Student: How can a small protein grip a surface where charged side chains lie among greasy ones? The target is a bacterial ATPase BadF/BadG/BcrA/BcrD type domain-containing protein, and the design is a 63-residue minibinder.

Target sequence: MRLYAGIDIGSCTTKAVVIDQEGNMVGSHVRRSGINYQETAREALDIAFGGRGWDGIAIISTGYGRHSIDFVSEAKTEIACHARGGFAHVPQAMTLVDIGGQDSKVIKLDDQGHRIDFKMNRKCAAGTGTFIEEIAAKLDLPLDLLDGMARKAQKRVKIGSYCTVFASTEILALIRAGVSPEELVRGMFESVVDRVMEMVPIADLVLLCGGVVQYNPIVADIFKARISGEVIVPPHPQLTGAYGAALFARELVG

Starting binder: RRRLMTFEELSDEAKELYYTERYDEALAVIYRYRRDNPNAGPEARRFIKKYLKLIAAKRRARQ

Tutor: It has to cover nonpolar surface while leaving charges with water or a partner. All the structures and binding changes we discuss are computed predictions, not observations.

Student: The opening round is E13R. Which binds more tightly, the variant or the start?

Tutor: The start, by a wide predicted margin. Glu13, on the binder's first helix, forms a salt bridge with target Arg66, hydrogen-bonds to His67 and rests against Thr77. The variant has no reliable bound structure, plausibly because arginine brings a positive charge up to Arg66.

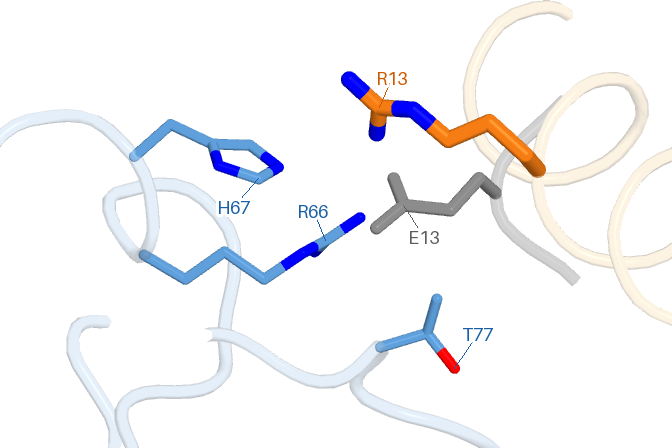
E13R beside target Arg66, His67 and Thr77, with the old side chain gray, the new one orange and target residues blue. Throughout, dashed lines are the polar contacts of just the one model drawn; the discussion ignores those that don't recur across predictions.

Student: Suppose I claim that R3K with E13R impairs recognition. True?

Tutor: True, and severely, in the prediction. Binder Arg3, in a loop, pairs with target Glu74 and lies near Lys76. Again the variant cannot be placed with confidence. E13R alone does that, so we learn little about R3K.

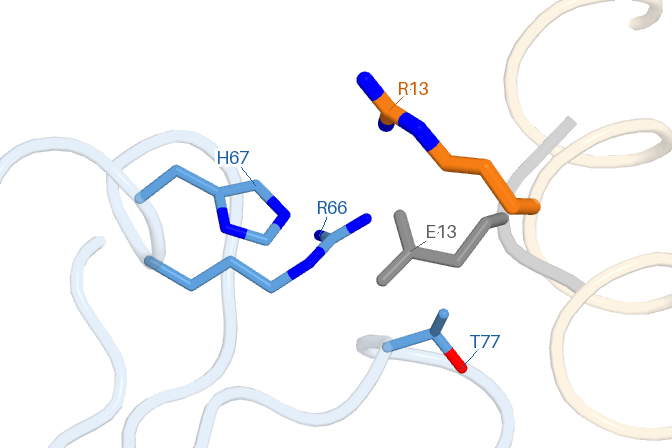
The E13R substitution of this pair, with target Arg66, His67 and Thr77.

Student: Does binding go down after K15L?

Tutor: No, predicted binding goes up, making this the current lead. Lys15, on the binder's first helix, pairs with target Asp117 and touches Phe118. Leucine gives up the salt bridge and lies against Arg115 and Phe118, while binder Ser11 gains a hydrogen bond to Arg115 and binder Glu8 loses its bridge there. A nonpolar side chain probably suits the aromatic ring better.

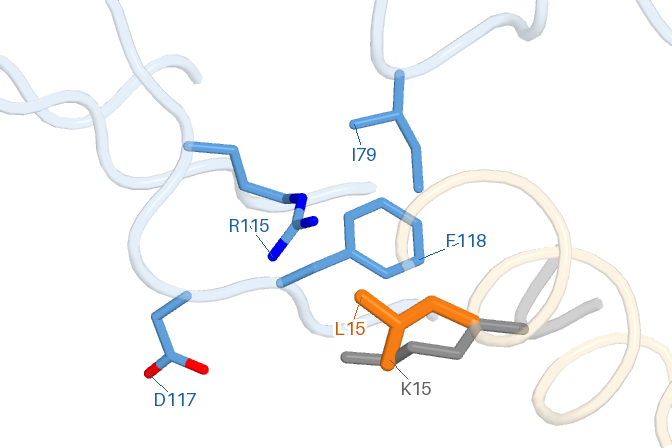
K15L among target Ile79, Arg115, Asp117 and Phe118.

Student: Which holds the target better, E16P or the current lead?

Tutor: The lead is predicted to, by far. Binder Glu16 bridges to target Arg66, though it sits near negatively charged Glu78. With proline, no dependable complex emerges. It removes the charge and probably distorts the first helix too.

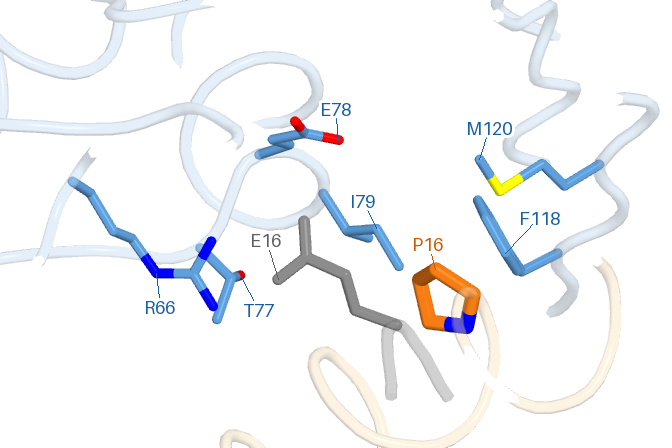
E16P with target Arg66, Thr77, Glu78, Ile79, Phe118 and Met120.

Student: Is it true that L15Q would impair recognition?

Tutor: Yes, the predicted loss is large. Glutamine still meets target Phe118 but loses leucine's contact with Arg115, and binder Tyr19 leaves target Lys119. A polar amide may be costly to bury against the ring.

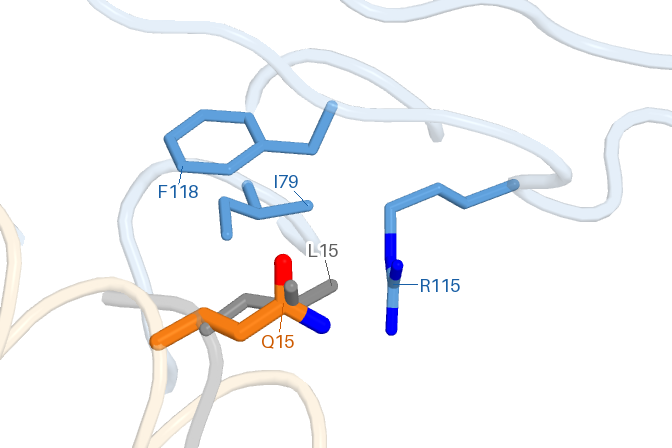
L15Q near target Ile79, Arg115 and Phe118.

Student: Does S11F lower binding?

Tutor: No, modelled binding rises, and S11F joins K15L in the current lead. In place of serine's hydrogen bond to target Arg115, the ring reaches from the first helix across Arg115, Ile116, Asp117 and Phe118. That broad cover likely explains the gain. Binder Glu8 also regains its salt bridge, while binder Glu13 loses its own, which therefore seems dispensable.

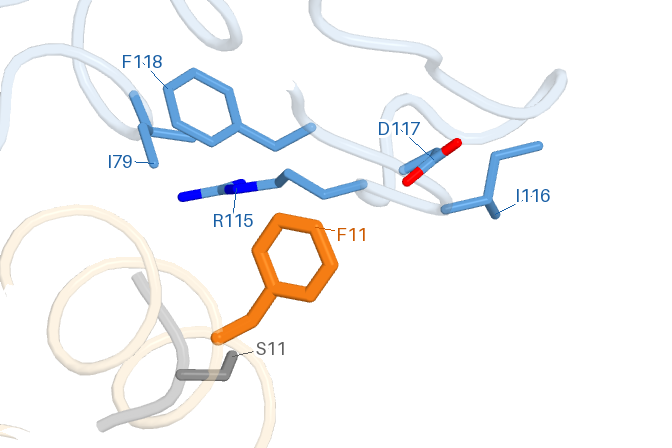
S11F with target Ile79, Arg115, Ile116, Asp117 and Phe118.

Student: Compare N37T plus Y51W with the current lead. Which binds more tightly?

Tutor: Neither; their predictions look equivalent, so the lead stays. Binder position 37 is in a loop and 51 in the third helix, and neither keeps steady contact with the target before or after.

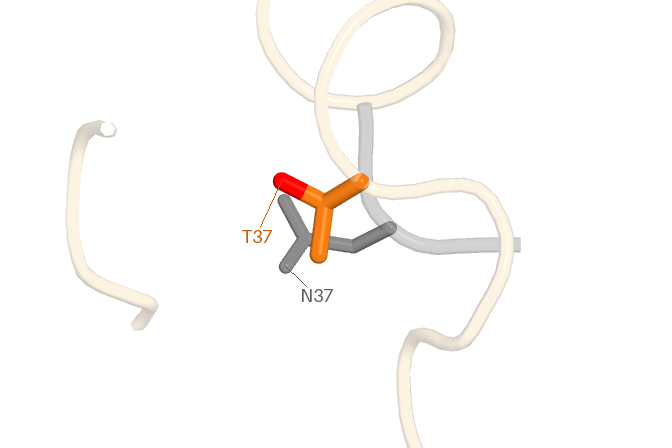
N37T, with no target residue close enough to draw.

Student: L15V together with Y19F would impair recognition. True or false?

Tutor: True, binding is predicted to weaken. Valine keeps the contact with target Phe118 and adds Ile79. At binder position 19, also on the first helix, either ring lies against target Phe118, Lys119 and Met120. These contacts don't explain the loss. Valine's lower helix propensity might, but this round cannot separate the substitutions.

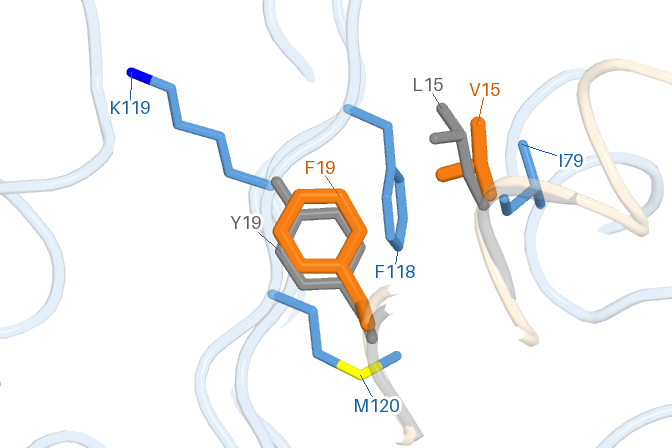
L15V and Y19F with target Ile79, Phe118, Lys119 and Met120.

Student: After D24S, does binding fall?

Tutor: No, it stays about level in the prediction, and the substitution is not kept. This position on the binder's second helix has no lasting target contact as either aspartate or serine.

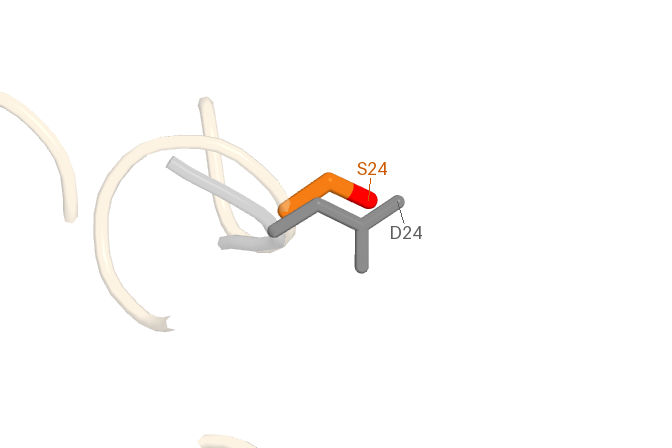
D24S, with no target residue near enough to show.

Student: Between F11M and the current lead, which binds better?

Tutor: The lead, with a large computed advantage. Binder Phe11 covers target Arg115 through Phe118, whereas the methionine variant finds no convincing placement. Being nonpolar is apparently insufficient here; a broad, rigid ring may fit as a flexible chain cannot.

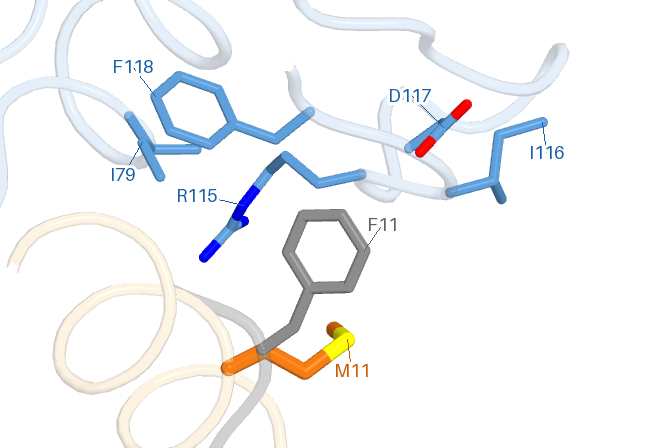
F11M beside target Ile79 and Arg115 through Phe118.

Student: Would it be fair to say that E8F with Y19F impairs recognition?

Tutor: No, predicted recognition holds steady, and the lead is unchanged. On the binder's first helix, Phe8 gives up glutamate's salt bridge with target Arg115 but still touches it and adds His114. Binder Phe19 keeps tyrosine's partners. Unless the effects cancel, both are tolerated, which points toward valine as the earlier problem.

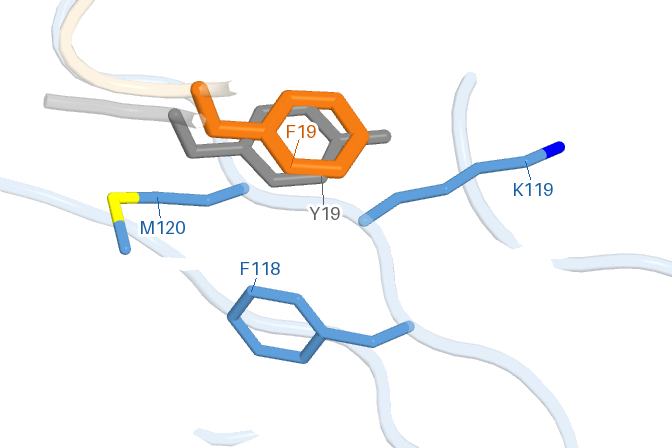
Y19F with target Phe118, Lys119 and Met120.

Student: Does binding drop with D12G?

Tutor: Yes, it is predicted to drop steeply. Binder Asp12 nestles against target Thr77, Ile79 and Ala80 and pairs with Arg115. Glycine only grazes Thr77 and Ile79. Losing both packing and charge is the likely cause, and glycine may also loosen the first helix.

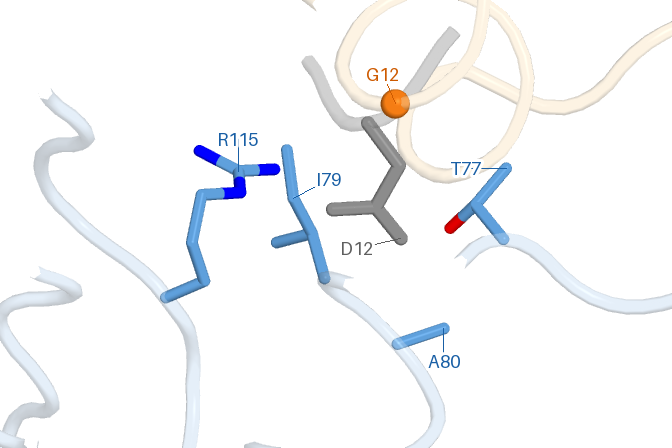
D12G among target Thr77, Ile79, Ala80 and Arg115.

Student: Which is tighter, F11H with E21R or the current lead?

Tutor: The lead is expected to be much tighter. Histidine merely brushes target Arg115, giving up phenylalanine's spread along the strand. Binder loop position 21 hardly reaches target Lys123 with either side chain. I suspect the smaller, more polar ring, though E21R could contribute.

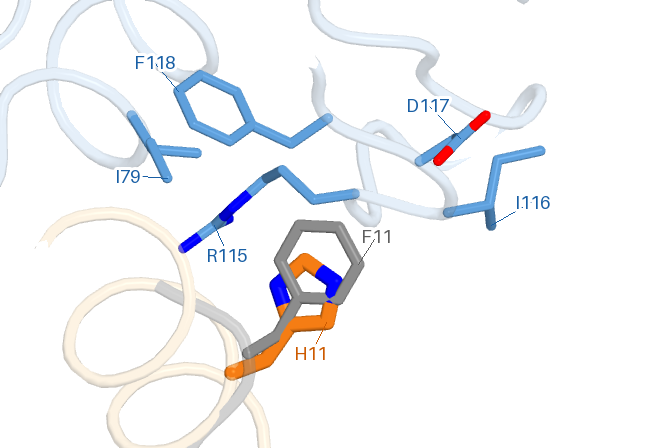
F11H near target Ile79 and Arg115 through Phe118.

Student: Say L15F impairs recognition. Does that hold?

Tutor: It does, with a large predicted loss. Both side chains touch target Phe118, and binder Asp12 loses contact with target Ala80, which hardly explains so much. Perhaps the ring is too bulky for the helix to seat properly.

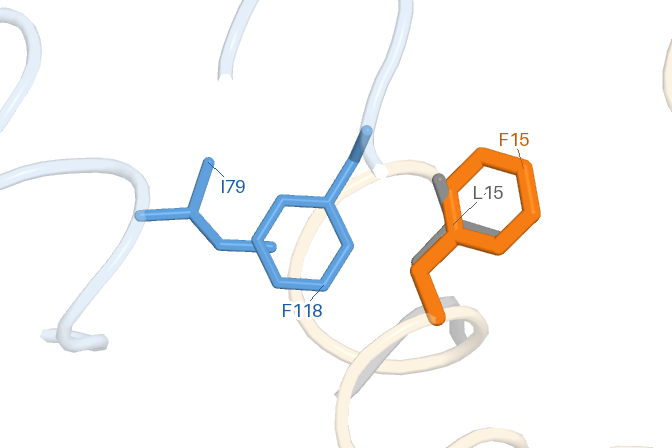
L15F beside target Ile79 and Phe118.

Student: Does binding decline after T20Y and A40P?

Tutor: No, predicted binding improves, and both enter the current lead. Thr20, at the end of the binder's first helix, touches target Arg122. Tyrosine keeps that contact, reaches Tyr64 and Met120, and hydrogen-bonds to Glu78. Binder loop position 40 makes no steady contact either way, so tyrosine is the likelier cause, although neither substitution is tested alone.

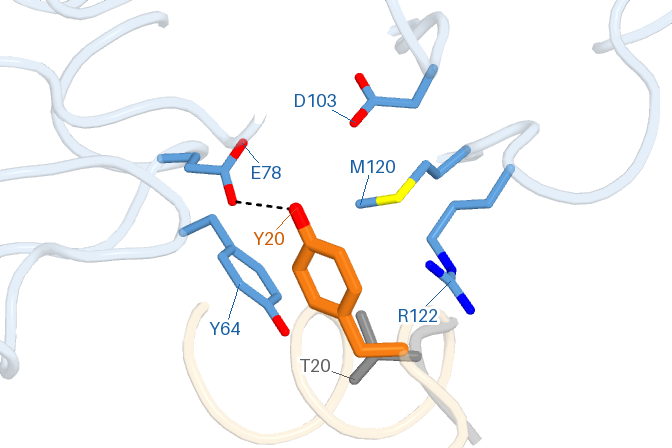
T20Y with target Tyr64, Glu78, Asp103, Met120 and Arg122.

Student: Which design is best overall?

Tutor: The one carrying S11F, K15L, T20Y and A40P. It is predicted to bind far better than the start, with a confidently modelled interface.

Final binder: RRRLMTFEELFDEALELYYYERYDEALAVIYRYRRDNPNPGPEARRFIKKYLKLIAAKRRARQ

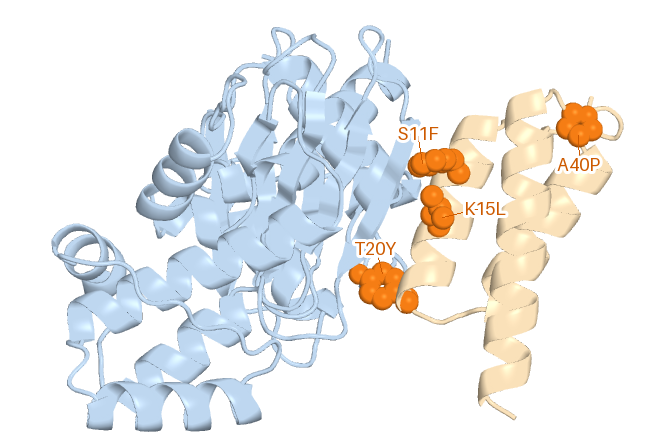
The whole final complex, with the target pale blue, the binder pale orange and side chains that differ from the start as orange spheres.

Student: So what does this target want from a binder?

Tutor: The predictions favor a helix that lays nonpolar side chains along the target from Arg115 to Met120. On the binder, that means phenylalanine at 11, leucine at 15, an aromatic ring at 19 with its hydroxyl apparently optional, and probably tyrosine at 20. Acidic residues complete the face: binder Asp12 pairs with target Arg115 and binder Glu16 with target Arg66. Binder Glu21 also bridges to target Lys123 in the final model, while the bridge from binder Glu8 looks replaceable.

They disfavor arginine at binder position 13, glycine at 12, proline at 16, methionine and probably histidine at 11, and polar or bulkier replacements for leucine at 15. Rounds that change only positions away from the interface make little predicted difference.